# Mutating a minibinder against Vibrio cholerae RatA

The target is the ribosome association toxin RatA from Vibrio cholerae serotype O1. Its binding site combines an exposed strand edge near the start of the chain with neighbouring strands and one face of a helix.

Target sequence: MKQVSRSALVSFSAEQMFHLVNDVARYPEFLPGCSGSCVLEQSEAHMVASVDVSKAGISKTFTTSNQLTPGVSIAMSLVDGPFKTLRGGWFFTPLDEAACKVELRLEFEFSSKMIELAFGKIFNELTSNMVNAFTRRAKQVYGE

Starting design, a 70-residue minibinder: DSNMTDQELELEILRLLKRNNGGRPVTIEFEEDDDGQQENFKRINGGLTDDRIRSLYRELLRQYKREAQQ

Backbone model:
């Protein structure tokens, strides 16, 4: 079982950061390593989305089912992808009305050792850089 | 005797850095927790931090942790 834990403090509201993270269709515009995305189902409380990850001639797609608590959390479960298990989420903790803490927590296991060897570094780079990518995007979208 | 919560400390640090940034938005990114050290932040406003800013952040955190223990 592998784990990723990343966090940031930002001078943007929890609602603003939730919106950015939940806007999966925009991920290829700014998320390094993301070559595509698709929102397959969406409602106020739920989303099914796929993310394409590509680097150095290796390309994989994974699909998650996300339970949404707007401005609070995105709980992710694996639907399909190169994983035996994947679960976790994003958490947005208000610090005041215009600031929050953003957290990513993932637990996962790849489907095989071969997939881990071929894709593991790429996925680790993606997930390790996601919080940074969203904080940069927030300044681009909401910044003055 | 009252302790500042972690969230209150985080907000105060963010406000201090925002004032130091001319009131413009600030983001503080922490490294993956090799031993749970949130003092080891990676970036401020997407840029790798310099030693002076890292030292300021660590000193503020130590000060608030000492006050929280009393």
């Amino acid at each position: 079982m592998k784990q990723v834990s990343r966090s940031a403090l930002v001078s943007f509201s929890a609602e603003q950061m939730f919106h950015l993270v939940n806007d999966v269709a925009r991920y290829p515009e700014f998320l390094p390593g993301c070559s595509g995305s698709c929102v397959l189902e969406q409602s106020e409380a739920h989303m099914v989305a796929s993310v394409d990850v590509s680097k150095a001639g290796i390309s994989k797609t994974f699909t998650t089912s996300n339970q949404l608590t707007p401005g609070v959390s995105i709980a992710m479960s694996l639907v399909d992808g190169p994983f035996k298990t994947l679960r976790g989420g994003w958490f947005f903790t208000p610090l005041d009305e215009a600031a929050c803490k953003v957290e990513l927590r993932l637990e996962f296991e790849f489907s095989s050792k071969m997939i881990e060897l071929a894709f593991g570094k790429i996925f680790n780079e993606l997930t390790s850089n996601m919080v940074n990518a969203f904080t940069r995007r927030a300044k681009q979208v909401y910044g003055e | 005797d009252s302790n500042m919560t972690d969230q209150e400390l985080e907000l105060e640090i963010l406000r201090l850095l925002k004032r130091n940034n001319g009131g413009r938005p600030v983001t503080i990114e922490f490294e993956e927790d090799d031993d749970g050290q949130q003092e080891n932040f990676k970036r401020i406003n997407g840029g790798l931090t310099d030693d002076r800013i890292r030292s300021l952040y660590r000193e503020l955190l130590r000060q608030y942790k000492r006050e929280a223990q009393q």

Nothing here is measured: every structure and every effect on binding is a computed prediction.

In the starting model, binder Val26, Ile28 and Phe30 form backbone hydrogen bonds with target Ser11, Leu9 and Ser7, pairing the chains side by side. The binder's first helix covers target Leu9 and Leu95, and its Glu10 and Arg15 form salt bridges with target Lys101 and Asp96. Each mutant is made from the running best, initially the starting design.

## I28M and E29M

Both mutations sit in the binder's strand. Ile28 rests against target Leu9, while Glu29 hydrogen-bonds to Asn132 and Thr135 on the target helix.

Judged against the running best, the pair confers essentially no change in predicted binding and is not kept. Met28 retains the backbone bond to Leu9 but loses the packing. Met29 trades hydrogen bonds for packing against target Ala8, Val131 and Asn132. Gains and losses may cancel.

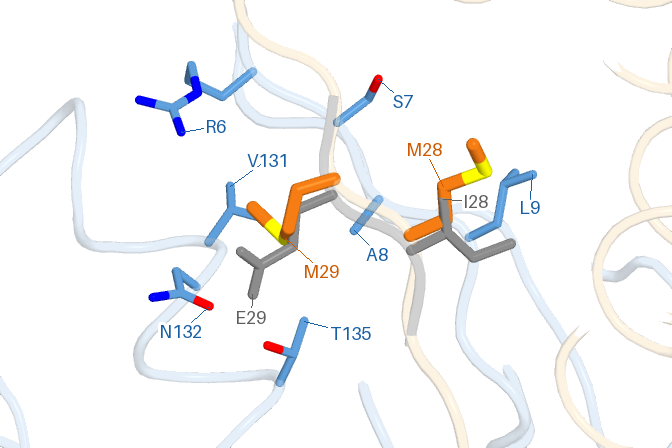
E29M and I28M, with old side chains gray and new ones orange, beside target Arg6, Ser7, Ala8, Leu9, Val131, Asn132 and Thr135 in blue. Only one of the repeated predictions is pictured each time, with dashes for its possible hydrogen bonds; the text goes by what most predictions agree on, which may be fewer bonds.

## N40T and E67R

Asn40 and Glu67 lie in the binder's second and third helices, and neither has a steady target contact.

Versus the running best, this mutant is predicted to bind about equally well, and it is set aside. Neither new residue engages the target, which probably explains why even a charge reversal matters little.

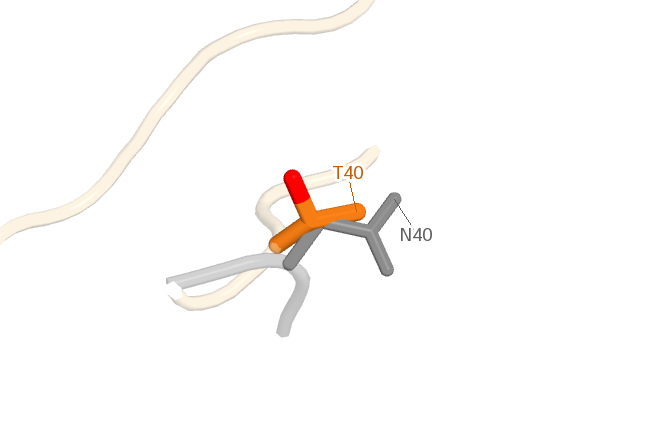
N40T, with no target residue near enough to draw.

## T27W and I28F

Two adjacent binder strand residues become aromatic. Thr27 touches target Val10 and Thr135, and Ile28 lies against target Leu9.

Put simply, these mutations are predicted to make the binder stick less tightly, and they are dropped. The model cannot place the mutant reliably, so its contacts are unknown. The rings may crowd the interface, though neither can be blamed alone.

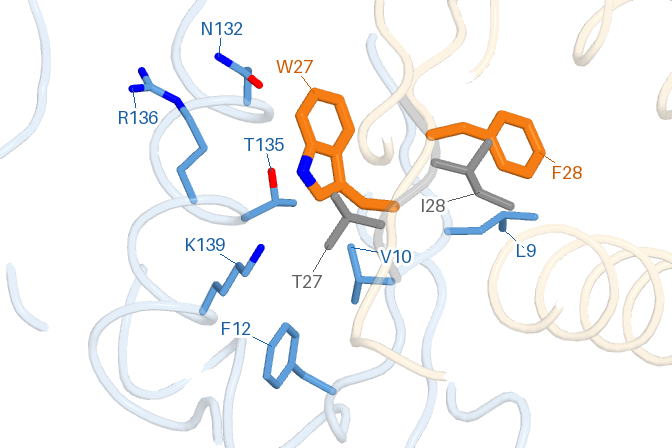
T27W and I28F with target Leu9, Val10, Phe12, Asn132, Thr135, Arg136 and Lys139.

## I28W and G46A

Binder Ile28, against target Leu9, becomes tryptophan. Gly46, in a binder loop that grazes target Asn132 and Lys139, becomes alanine.

The variant shows roughly unchanged predicted binding and is not adopted. Trp28 preserves both the backbone bond and the packing with Leu9, while Ala46 has no lasting contact. Position 28 apparently has room for a large ring, so bulk there is unlikely to explain the previous result by itself.

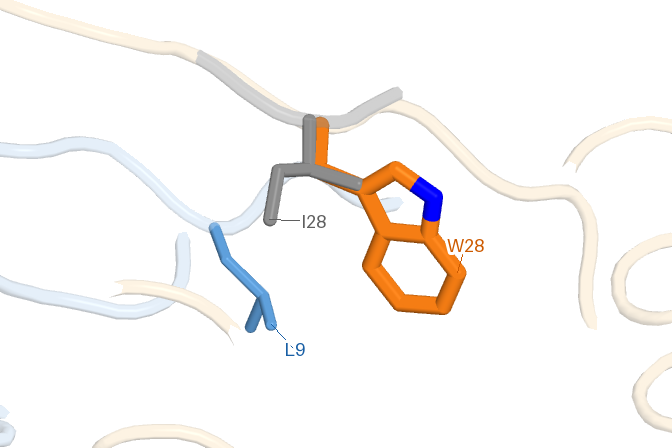
I28W beside target Leu9.

## E31D and N45F

Glu31, in the loop after the binder's strand, has no steady target contact. Asn45, in its second helix, makes a hydrogen bond involving backbone with target Lys139.

Judged against the running best, the pair confers greatly improved predicted binding, and both mutations are carried forward. Asp31 just reaches target Arg6, Phe45 makes no steady contact, and binder Thr27 now leans on Lys139. The shorter acid may sit better near the positive arginine, or phenylalanine may stabilize the binder's fold. These modest contact changes do not explain so large a gain, and neither mutation is tested alone.

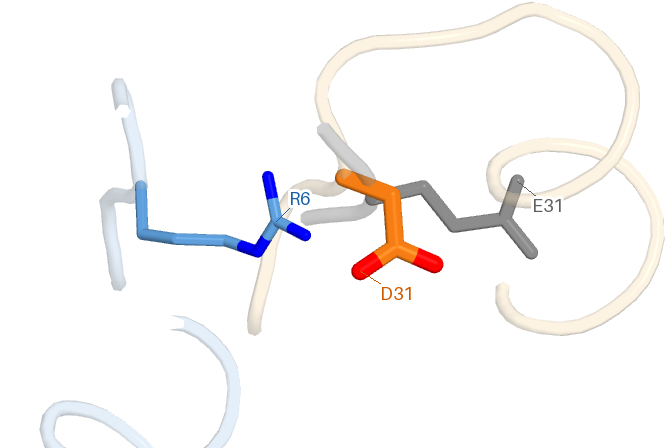
E31D beside target Arg6.

## K18R and D31R

Lys18, in the binder's first helix, brushes target Ser11, and binder Asp31 brushes target Arg6.

Versus the running best, this mutant is predicted to bind worse and is discarded. Arg18 meets Ser11 as lightly as lysine does, but Arg31 puts a positive charge close to Arg6. Repulsion is a plausible cause, although K18R may contribute.

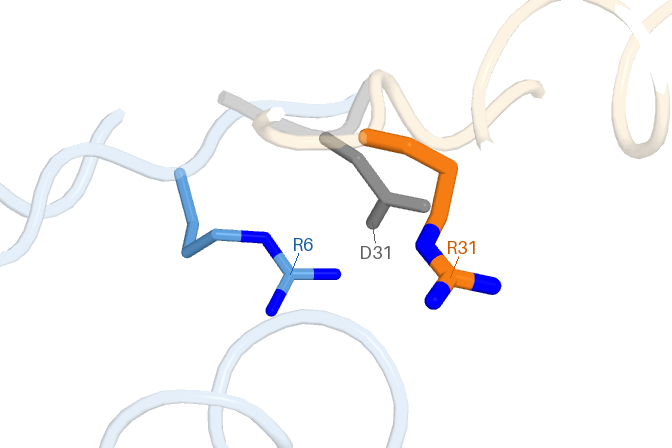
D31R beside target Arg6.

## Y57M

Tyr57 belongs to the binder's third helix and has no consistent contact with the target.

In the model, Y57M probably makes the binder stick less tightly, so tyrosine stays. Met57 does not engage the target either, leaving the result unexplained by contacts. The ring might help support the binder's own fold.

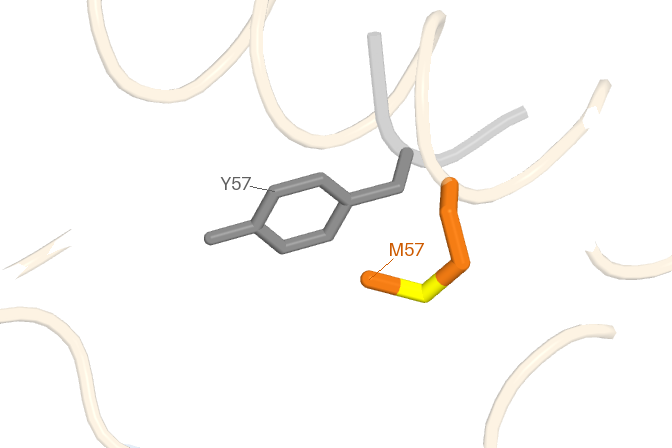
Y57M, with no target residue close enough to show.

## I28V

This mutation trims one carbon from binder Ile28, which pairs with and rests against target Leu9.

The I28V variant shows about the same predicted binding, and the running best stands. Val28 keeps both interactions with Leu9. Like isoleucine, valine is hydrophobic and branched near the backbone, a shape that suits strands and likely makes the swap easy.

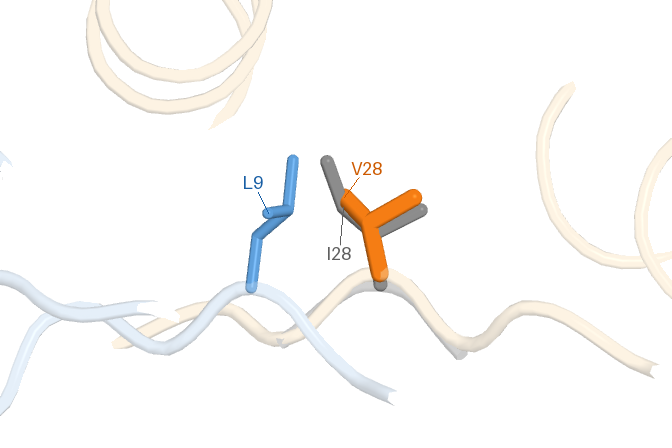
I28V beside target Leu9.

## V26S

Val26, in the loop leading into the binder's strand, hydrogen-bonds through its backbone to target Ser11.

Judged against the running best, V26S confers sharply diminished predicted binding and is rejected. No dependable bound arrangement emerges. Serine has the same backbone groups, so the valine side chain may be what holds them in position.

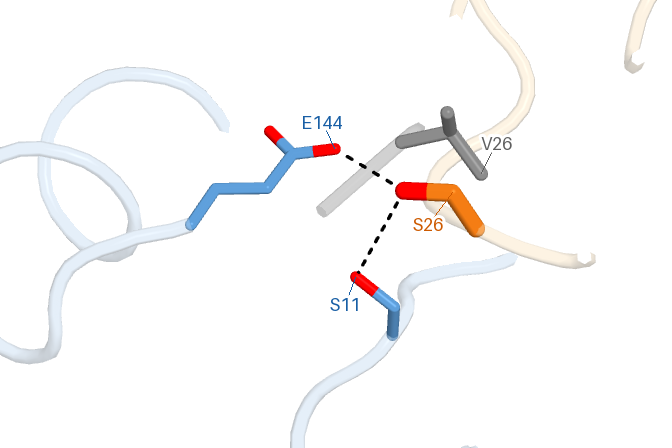
V26S with target Ser11 and Glu144.

## E10I and V26Y

Glu10, in the binder's first helix, lies against target Leu9 and Leu95 and forms a salt bridge with target Lys101. Binder Val26 bonds to target Ser11.

Versus the running best, this mutant is predicted to bind far worse, and it is dropped. Its placement is uncertain. Isoleucine cannot form the salt bridge, and tyrosine may fit poorly where compact valine sits. Either or both could be responsible.

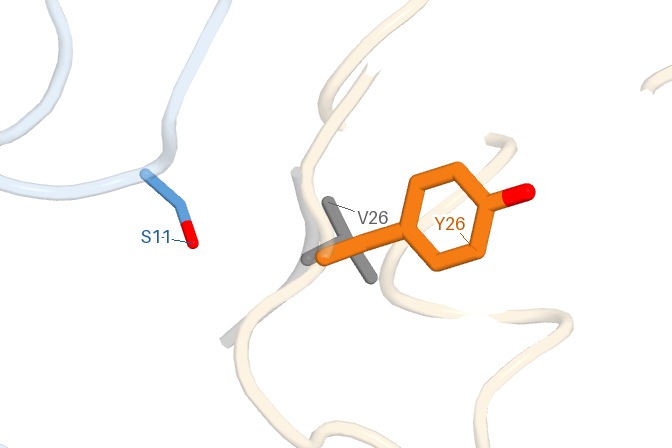
V26Y beside target Ser11.

## F30I

Phe30, at the end of the binder's strand, lies against target Ala8 and Leu9 in the running best.

Put simply, F30I is expected to make the binder stick less tightly, so phenylalanine remains. Ile30 makes a backbone bond with target Ser7 and still meets Leu9, but not Ala8. Binder Glu29 also loses its hydrogen bond to target Thr135. The broad ring probably covers this surface better than a smaller branched chain.

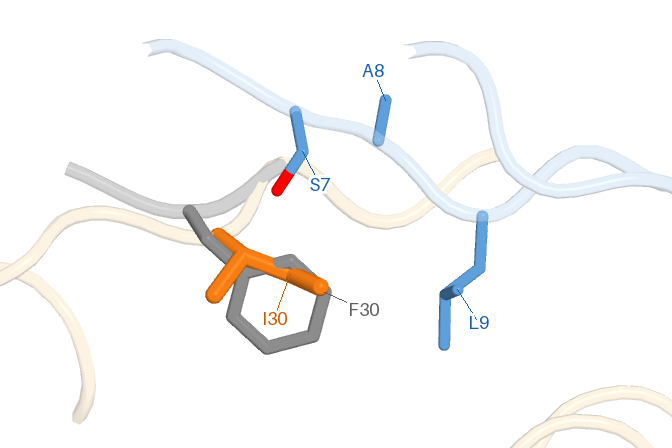
F30I with target Ser7, Ala8 and Leu9.

## I28V and E29L

In the binder's strand, Ile28 rests on target Leu9, while Glu29 touches target Asn132 and hydrogen-bonds to target Thr135.

The variant shows better predicted binding and becomes the running best. Val28 keeps the Leu9 contacts, and Leu29 lies against Asn132 without the Thr135 bond. Because I28V alone changes little, the gain likely comes from E29L, perhaps helped by valine. Leucine may cover the helix without the cost of partly burying a charge. Methionine here, paired with I28M, brings no gain, so shape or the neighbouring residue seems to matter too.

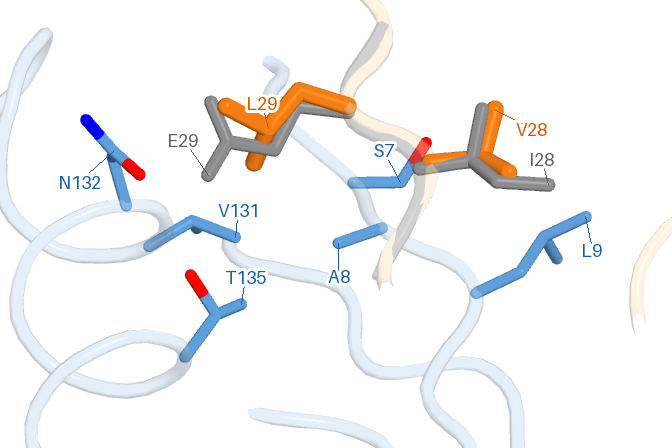
E29L and I28V with target Ser7, Ala8, Leu9, Val131, Asn132 and Thr135.

## T27A

Binder Thr27, touching target Val10 and Thr135, shrinks to alanine.

Judged against the running best, T27A confers no appreciable change in predicted binding and is not kept. Ala27 retains contact with Thr135 but loses Val10, suggesting that threonine's extra reach and hydroxyl group add little.

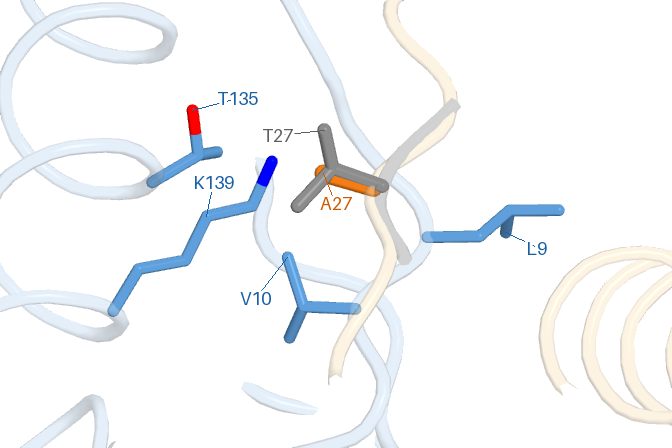
T27A with target Leu9, Val10, Thr135 and Lys139.

## V28N and D31H

Binder Val28 pairs with and rests against target Leu9. Binder Asp31 forms a salt bridge with target Arg6 in the current running best.

Versus that design, this mutant is predicted to bind far worse and is discarded. The model finds no trustworthy placement. Asparagine brings a polar group to a hydrophobic contact, and histidine removes the negative charge facing Arg6. Both could hurt, and their effects cannot be separated.

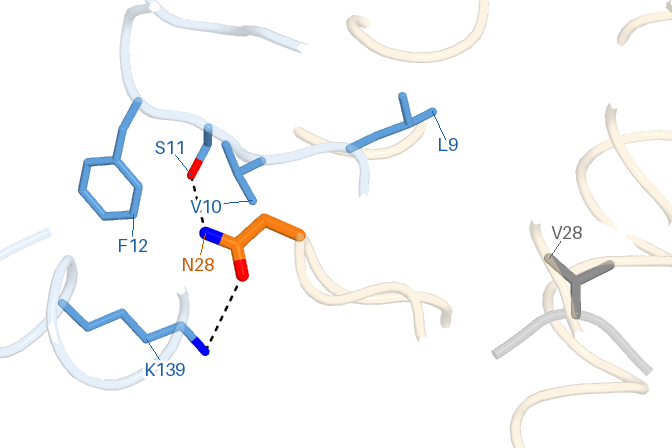
V28N, with the old binder overlaid on the new pose, near target Leu9, Val10, Ser11, Phe12 and Lys139.

## L14T and D31Y

Leu14, in the binder's first helix, covers target Leu9 and Val10, while binder Asp31 pairs with target Arg6.

Together, these mutations are predicted to make the binder stick much less tightly, and neither is kept. The bound geometry is again unresolved. Threonine is smaller, more polar and less suited to a helix than leucine, and tyrosine cannot replace the salt bridge, so either may contribute.

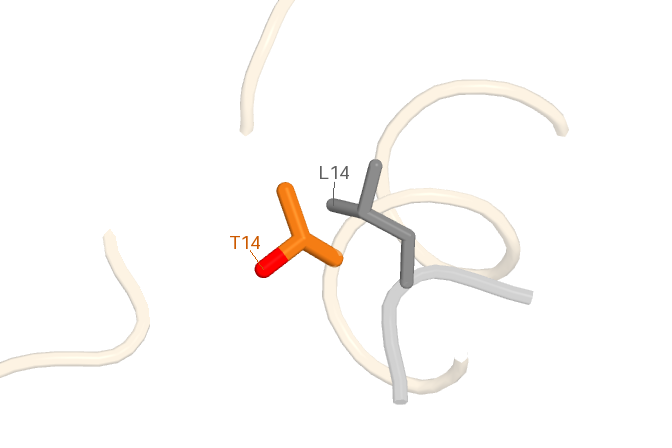
L14T, with the old binder overlaid on the new pose and no target residue near enough to draw.

## E32D

In the running best, binder loop residue Glu32 touches target Val4 and Ser5 and hydrogen-bonds to the Ser5 backbone.

The E32D variant shows slightly better predicted binding and is kept. Asp32 retains the Ser5 interactions, gives up Val4 and forms a salt bridge with target Arg6, against which binder Asp31 now also packs. The shorter side chain seems to place its charge better beside the arginine.

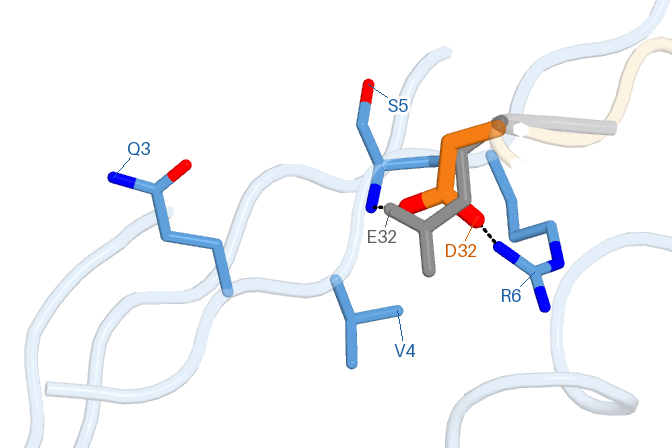
E32D with target Gln3, Val4, Ser5 and Arg6.

## I28V, E29L, E31D, E32D and N45F together

The overall best design carries these five mutations. It is predicted to bind far better than the starting design, with a confidently modelled interface.

Final sequence: DSNMTDQELELEILRLLKRNNGGRPVTVLFDDDDDGQQENFKRIFGGLTDDRIRSLYRELLRQYKREAQQ

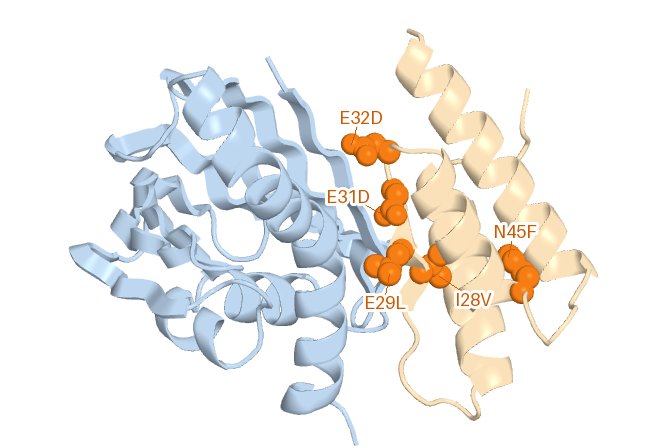
The whole final complex, with the target pale blue, the binder pale orange and side chains that differ from the start as orange spheres.

## What RatA wants from a binder

The predictions favor a binder whose positions 26, 28 and 30 pair through their backbones with target Ser11, Leu9 and Ser7. The preferred side chains are valine at 26, a hydrophobic residue of flexible size at 28, and phenylalanine at 30. Facing the target helix, a small residue suffices at binder position 27, and leucine is favored at 29.

Charge pairs flank this core. Binder aspartates at 31 and 32 meet target Arg6, while binder Glu10 and Arg15 meet target Lys101 and Asp96. Binder Leu11 and Leu14 cover target Leu95 and Leu9. Binder Phe45 accompanies the largest gain, but its role is unresolved.

The predictions argue against serine at 26 and isoleucine at 30, and tentatively against methionine at 57. Evidence from paired mutations also cautions against large rings at 26 or 27, polar residues at 14 or 28, and losing the acid at 10 or 31, including any swap that sets a positive charge beside target Arg6.